Mutations in a minibinder for a Vibrio DUF6933 protein

The target is a DUF6933 domain-containing protein from Vibrio.

Target sequence: MLIFNCSKAASDFFSITRKGVKVSPVAAAPCNLLSDDIKHIKNDDGNTPAELNEWLIHVVRVQCKPIVFAIEQNTRYIMTFVDLKKGDVQLFITDFIERLANMIQYSGEDLMVMNNRTFEPMISKFLEANNEYRFYDRSDKSMQSHINDVSWHFKHTAQSANCLPTAEQAMYFDRGINHMPKTYKGLTEILWPEEAMLYHWLKNYCGHSDAQISEIKKCR

Starting binder, the first parent sequence: MLEFLREYMRRKGGMTDEQIEFMADVFRRIVESGLVENLDEAERVFGEKFEEFLERFGIKDEERIFRLLQVSHMVLIRTLFYDELKRQ

Here is the predicted structure of the unmutated complex.
């Protein structure tokens, strides 16, 4: 199940007015702690979800255009959307899944751990586990502070360049933010957002063991 | 844009003027090499130059290294993103 935790700006972006009534997919959060969500959130059939994939959603405006940022709760993996329409939930879901799939495929092929034959079964497993979604009015101050910083850098750079970024240019920014420099020494190894997200996908949707993930880390 | 990025490195990175100018020269050379079209190569070159930076300034504290890396990497990405936007 995909969980979209919305800032106030994101909640307003997904809201529309119909016949003088506010219509929104965004609900009150089921609990205070994200770690408790699995105890309270059920599928539409009443069963426990196979997994919960938690994202924070924020919106800023660049030259009157809404720019939507999604950040993954555990990895801080970011995606930036420039062509969304206010209140169009289905466009967001379609573009979110497509963007995530494309960025994971790019990362997997770049590290030579995926190809076209392995990628399609992996996407099918992701879609099976995430065939339902929920929107909540909830923000974590730490995550909100991080997404405010990243979105401010995006906005300031676009304003300085005096242009509206395309989807391809937004992906360029996202790859930079999510990517770790490949050649430096003397640092304690940490997982960067791109690698952390890729390893999550390999483990959960590709059947990789922790031992196989450790071997991939050695070869990077 | 450049003066703002120098202030960001000073305030957020706690970098000296000599440290800022070293990194500013790295970013300038990456852009002049046309690496905006190859983000993977740009970030590889950045990693090599960041190791030279740490050695040159004798920086060994891991917490300090992580802060400098995060700040300098953000400045790199903004520099490349600006150049990518202006190429169109």

All structures and binding outcomes here are computed predictions, and none comes from an experiment.

What happens when the binder changes from V to F at position 36 and from F to V at position 81? V36, in a loop, makes a backbone hydrogen bond to target Y172. F81, on helix 4, nestles among target F154, T157, P165, Q169 and F173.

Prediction: The modelled interface deteriorates sharply, and the mutant has no reliable placement on the target. Valine is probably too small to replace the ring at 81, although the added bulk at 36 may also contribute.

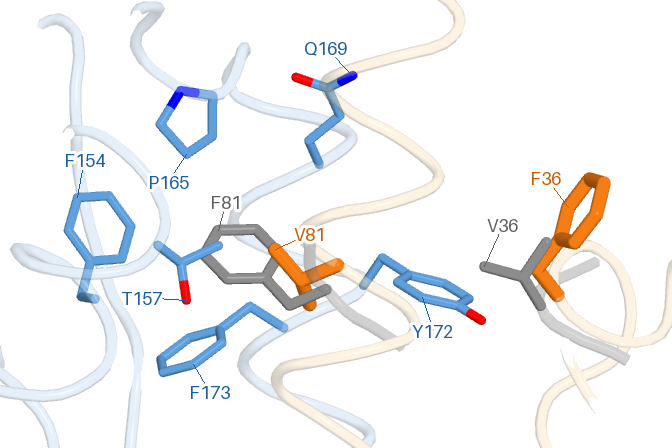
F to V at position 81 and V to F at position 36, with old side chains gray, new ones orange, and target residues, including F154, Y172 and F173, blue. Only one of the repeated predictions is pictured each time, with dashes for its possible hydrogen bonds; some don't hold up in repeat predictions, and the text doesn't count them.

How does the binder respond to Y to L at position 82? This helix 4 tyrosine lies against target T157, S160 and A161.

Prediction: Predicted binding is much weaker, with no dependable bound arrangement. A flat aromatic ring may cover these small helical residues in a way that branched leucine cannot.

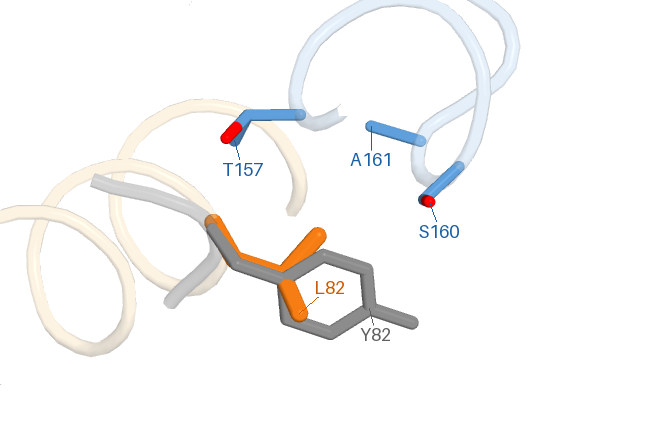
Y to L at position 82, beside target T157, S160 and A161.

What is the effect of L to V at position 85? The binder's leucine, also on helix 4, reaches target T157, A158, A161, C163, P165 and Q169.

Prediction: The mutation is predicted to be very damaging, and the binder's position becomes uncertain. Valine is still hydrophobic, but it is shorter and less suited to a helix, so it probably leaves this pocket underfilled.

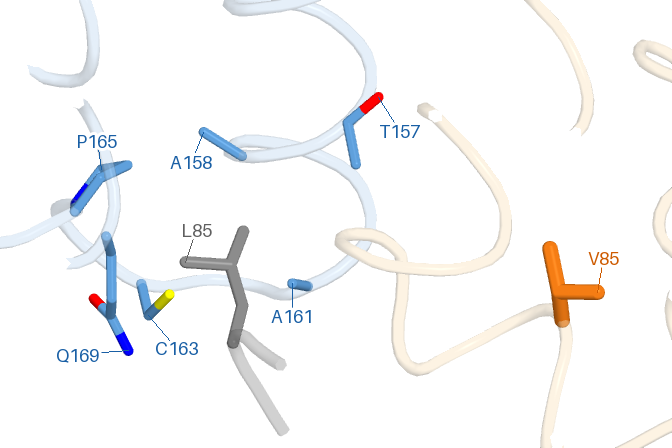
L to V at position 85, overlaid on the parent's pose near target A158, A161, C163 and P165.

What follows from Y to N at position 82? Here a small polar amide replaces the binder ring that covers target T157, S160 and A161.

Prediction: Predicted binding is reduced. The binder adopts a different pose, in which N82 only grazes target E120. The shift suggests that the tyrosine helps hold the original arrangement.

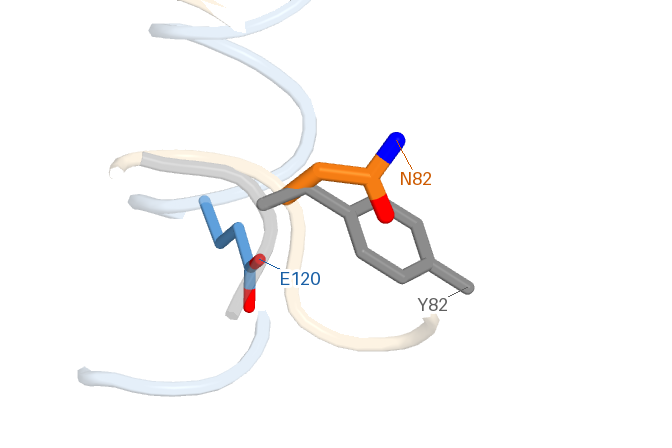
Y to N at position 82 near target E120, with the parent overlaid on the mutant's pose.

How does a mutant with I to L at position 77 and L to F at position 85 fare? Binder I77, on helix 4, rests on target G176 and I177, while L85 occupies the pocket around target A158, C163 and P165.

Prediction: The predicted effect is strongly negative, and no convincing complex forms in the model. Phenylalanine may crowd a pocket that valine seemed to underfill, but the altered branching at 77 could also be responsible.

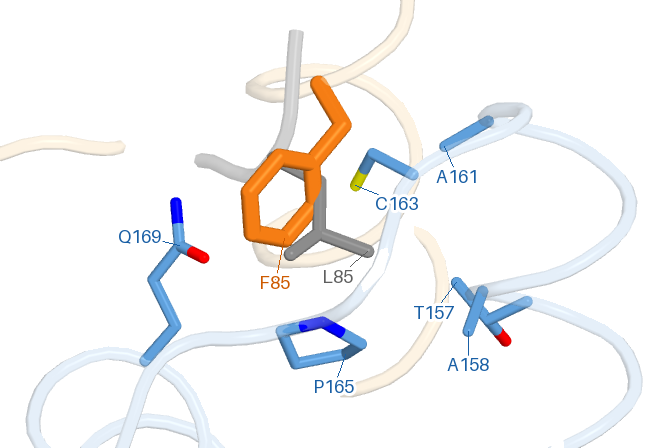
L to F at position 85, overlaid on the parent's pose near target A158, A161, C163 and P165.

What comes of pairing F to M at position 66 with F to V at position 81? Binder F66, early in helix 4, touches target I190, and F81 sits in the hollow lined by target F154, P165 and F173.

Prediction: Predicted binding is greatly reduced. M66 keeps target I190 and adds P181 and T183, while binder L69, Q70 and H73 gain contacts nearby. V81 touches target T157, Y172 and F173 but no longer reaches F154, P165 or Q169, and binder F46, Y82 and E84 also lose contacts. The emptier hollow is a plausible cause, though the mutation at 81 is not tested alone.

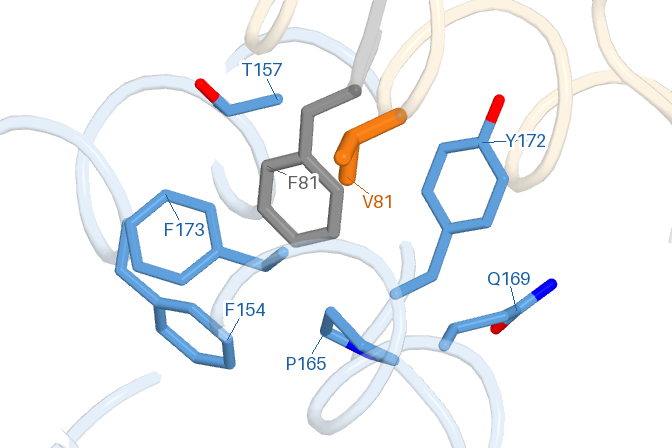
F to V at position 81, among target F154, T157, P165, Q169, Y172 and F173.

What if the binder takes Y to Q at position 82 and K to Q at position 86? Y82 meets target T157, S160 and A161, and K86, a helical turn later, also leans on A161.

Prediction: The pair is predicted to be highly damaging, leaving no trustworthy pose. This fits the other mutants that remove the ring at 82, although a cost from losing the lysine cannot be excluded.

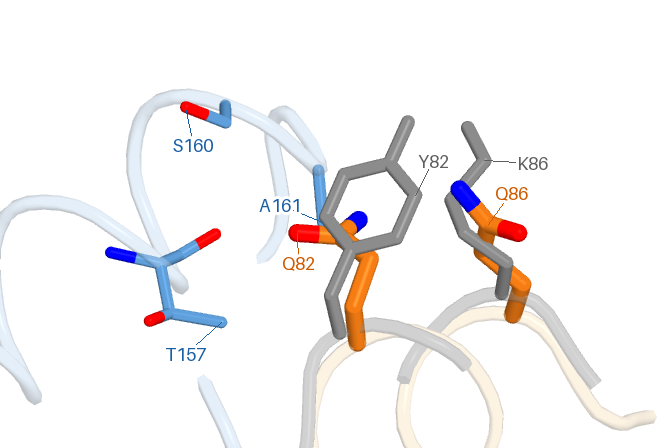
Y to Q at position 82 and K to Q at position 86, beside target T157, S160 and A161.

What does E to P at position 62 do? The binder's glutamate, at the start of helix 4, forms a hydrogen bond with target T188.

Prediction: The modelled interface improves greatly, and this mutant becomes the parent sequence. P62 has no persistent contact with the target. Binder F66, however, now also lies against target P181, K182 and T183, while binder F46 loses P181. Proline often suits the first turn of a helix, and its rigidity may help seat F66 against this target loop.

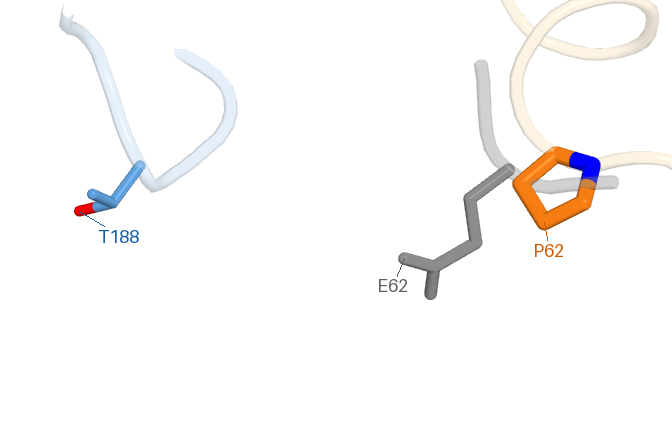
E to P at position 62, with target T188.

With P62 in place, what is the effect of F to L at position 66 and M to Q at position 74? Binder F66 contacts target P181, K182, T183 and I190. M74, midway along helix 4, contacts target H153, I177 and M180.

Prediction: Predicted binding is far weaker, and the mutant cannot be placed with confidence. Leucine offers the loop less surface, and glutamine brings a polar amide to a largely hydrophobic patch. Either could account for the loss.

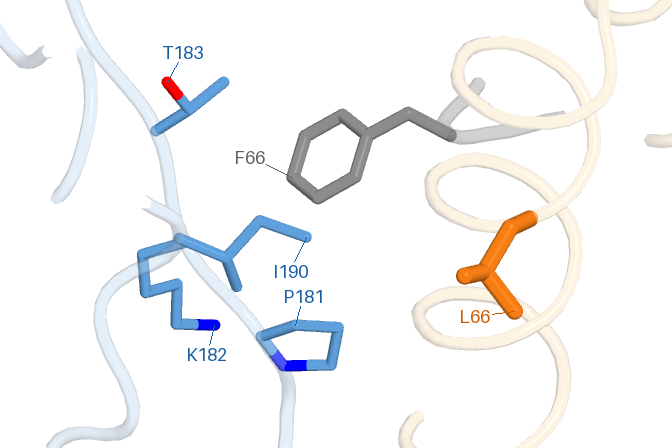
F to L at position 66, overlaid on the parent's pose near target P181, K182, T183 and I190.

How do M to R at position 74 and I to S at position 77 affect the binder? Both original side chains touch target I177 and M180, with M74 also reaching H153 and binder I77 reaching F173 and G176.

Prediction: The modelled interface deteriorates severely, and no clear binding mode remains. A charge and a small hydroxyl group are probably poor partners for this nonpolar surface, though their separate effects are unknown.

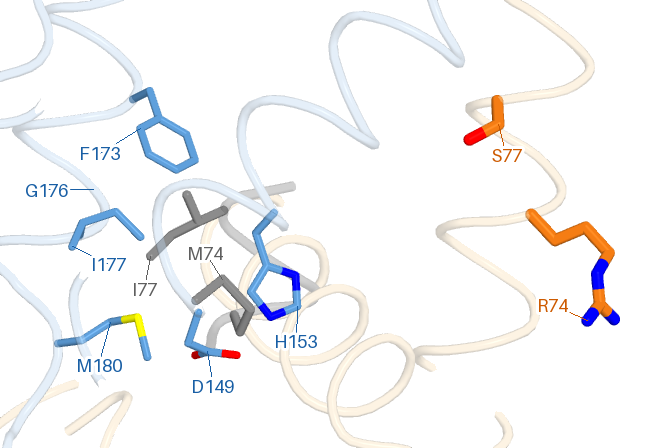
M to R at position 74 and I to S at position 77, overlaid on the parent's pose near target H153, F173, I177 and M180.

What happens with D to L at position 40 and I to K at position 77? Binder D40, on helix 3, forms a salt bridge with target R175 but lies near the similarly charged D110. Binder I77 covers target F173, G176, I177 and M180.

Prediction: These mutations are predicted to be very damaging, and the pose is unresolved. Burying a lysine is likely to be costly. Leucine at 40 would remove both an attraction and a repulsion, so its share is unclear.

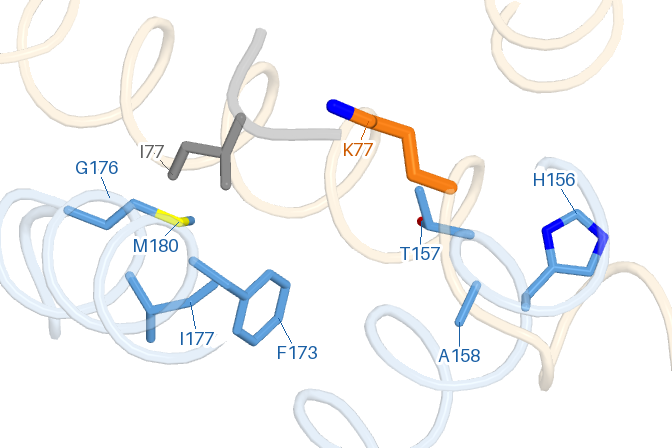
I to K at position 77, overlaid on the parent's pose with target residues including F173, G176, I177 and M180.

How does V to W at position 36 compare with the parent sequence? This binder loop residue uses its backbone to hydrogen bond with target Y172.

Prediction: The predicted effect is strongly negative, with no credible docking. A backbone bond does not by itself explain such sensitivity to the side chain. The large indole may disturb the loop or the binder's own fold.

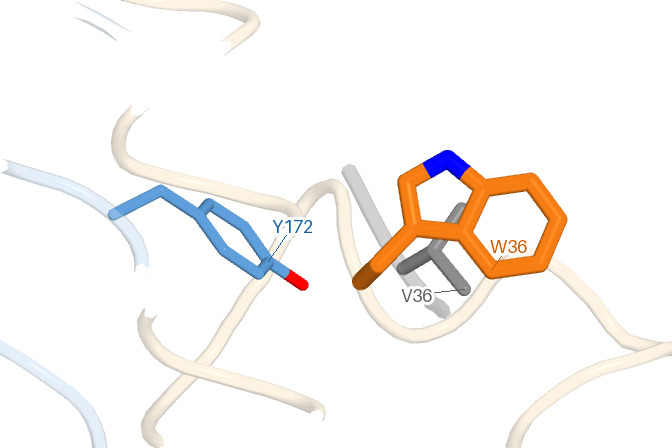
V to W at position 36, overlaid on the parent's pose beside target Y172.

What results from V to T at position 36 together with H to Y at position 73? Binder V36 makes the backbone bond to target Y172, and H73, on helix 4, sits against target H179 and M180.

Prediction: Predicted binding is sharply reduced, and the model gives no reliable complex. Tyrosine may be too long for the space at 73, or a polar threonine may unsettle the loop.

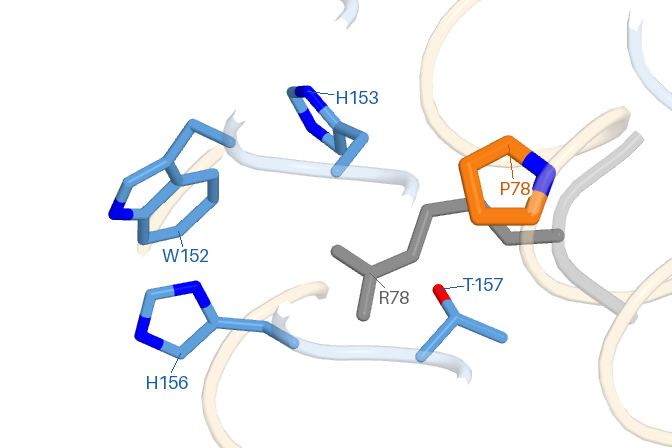
R to P at position 78, with target W152, H153, H156 and T157.

That mutant leaves the parent sequence as it was, and in the series it comes just after a mutant with R to P at position 78. How does that proline mutant fare? Binder R78, on helix 4, hydrogen bonds to target H153, H156 and T157 and lies along both histidines.

Prediction: Predicted binding is essentially unchanged, so the mutation is not kept. P78 touches only target H153. Binder L2 and F4 gain contacts with target S160 and T157, respectively, and binder Y8 gains a hydrogen bond to D149. Binder E43 loses its hydrogen bond to target H179, and F66 loses P181. Closer approach of the binder's N-terminal region may offset the losses.

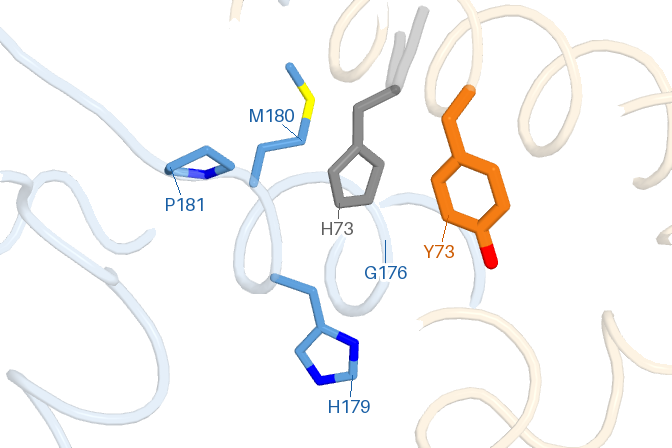
H to Y at position 73, overlaid on the parent's pose near target G176, H179, M180 and P181.

What is the effect of E to Y at position 43 and F to Y at position 81? Binder E43, on helix 3, touches and hydrogen bonds to target H179. F81 fills the hollow formed by target F154, T157, P165, Q169 and F173.

Prediction: The modelled interface deteriorates greatly, leaving the binder's placement in doubt. The hollow may have no room or partner for a hydroxyl group, but replacing the glutamate could matter too.

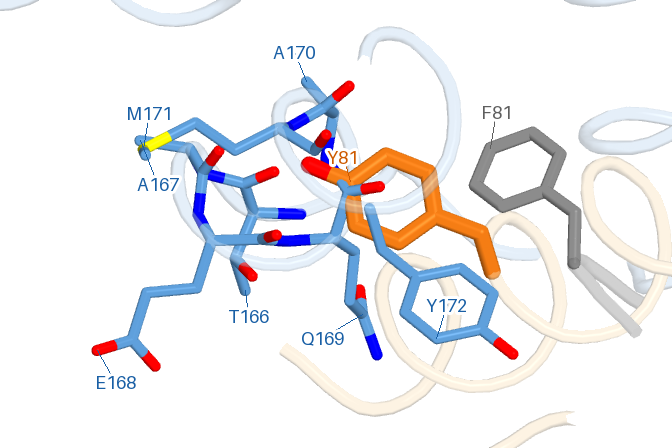
F to Y at position 81, overlaid on the parent's pose near target residues T166 through Y172.

What follows from R to S at position 78 and E to L at position 84? Binder R78 hydrogen bonds to target H153, H156 and T157. E84, late in helix 4, rests on target Y172 and makes a backbone hydrogen bond to Q169.

Prediction: Predicted binding is stronger, and both mutations join P62 in the parent sequence. S78 keeps a hydrogen bond to target H153, and L84 lies against Q169 and Y172. Binder L2, F4 and Y8 gain the same contacts as with proline at 78, while binder L39 loses target R175. A small residue at 78 may let helix 1 approach, and leucine may suit the target's tyrosine ring, but neither mutation can be credited alone.

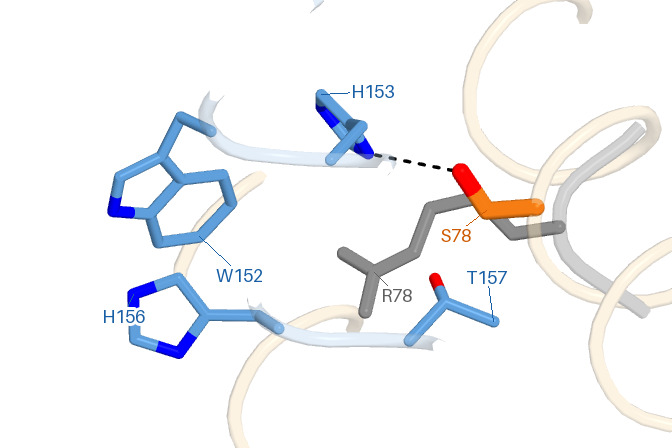
R to S at position 78, with target W152, H153, H156 and T157.

How does the binder respond to L to M at position 80 and K to R at position 86? On helix 4, L80 touches target Y172 and K86 touches target A161.

Prediction: The pair is predicted to be tolerated, with no clear gain, and is not carried forward. M80 only brushes target Y172, while R86 keeps A161. Binder V36 and F81 now press against Y172, which may compensate for the looser contact at 80.

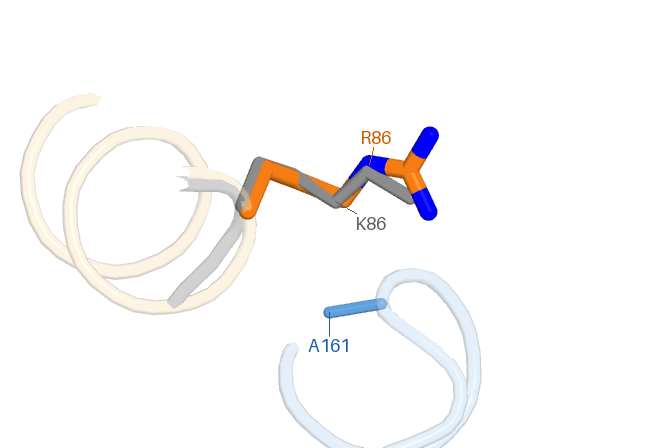
K to R at position 86, beside target A161.

The best design overall carries E to P at position 62, R to S at position 78 and E to L at position 84. Its predicted binding is much stronger than that of the starting binder, and its interface is modelled with confidence.

Final sequence: MLEFLREYMRRKGGMTDEQIEFMADVFRRIVESGLVENLDEAERVFGEKFEEFLERFGIKDPERIFRLLQVSHMVLISTLFYDLLKRQ

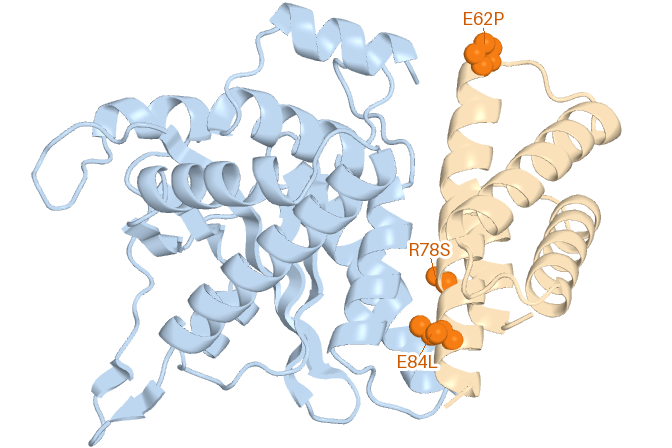
The whole final complex, with the target pale blue, the binder pale orange and side chains that differ from the start as orange spheres.

For this target, the predictions favor a closely fitted hydrophobic face on binder helix 4. Its core is F81 against target F154, P165 and F173, leucine at 85 in the adjoining pocket, and the Y82 ring over target T157, S160 and A161. Paired mutations also suggest keeping M74 and I77 nonpolar against target I177 and M180, and F66 on the loop around target P181. Around this core, the predictions favor proline at binder position 62 and the combination of a small serine at 78 with a hydrophobic leucine at 84.

They argue against replacing the binder's ring at 82 with leucine or an amide, shortening L85, or putting tryptophan at 36. With less certainty, because the mutations come in pairs, they also disfavor resizing F81, enlarging H73 or L85, and placing polar or charged side chains at 74 and 77.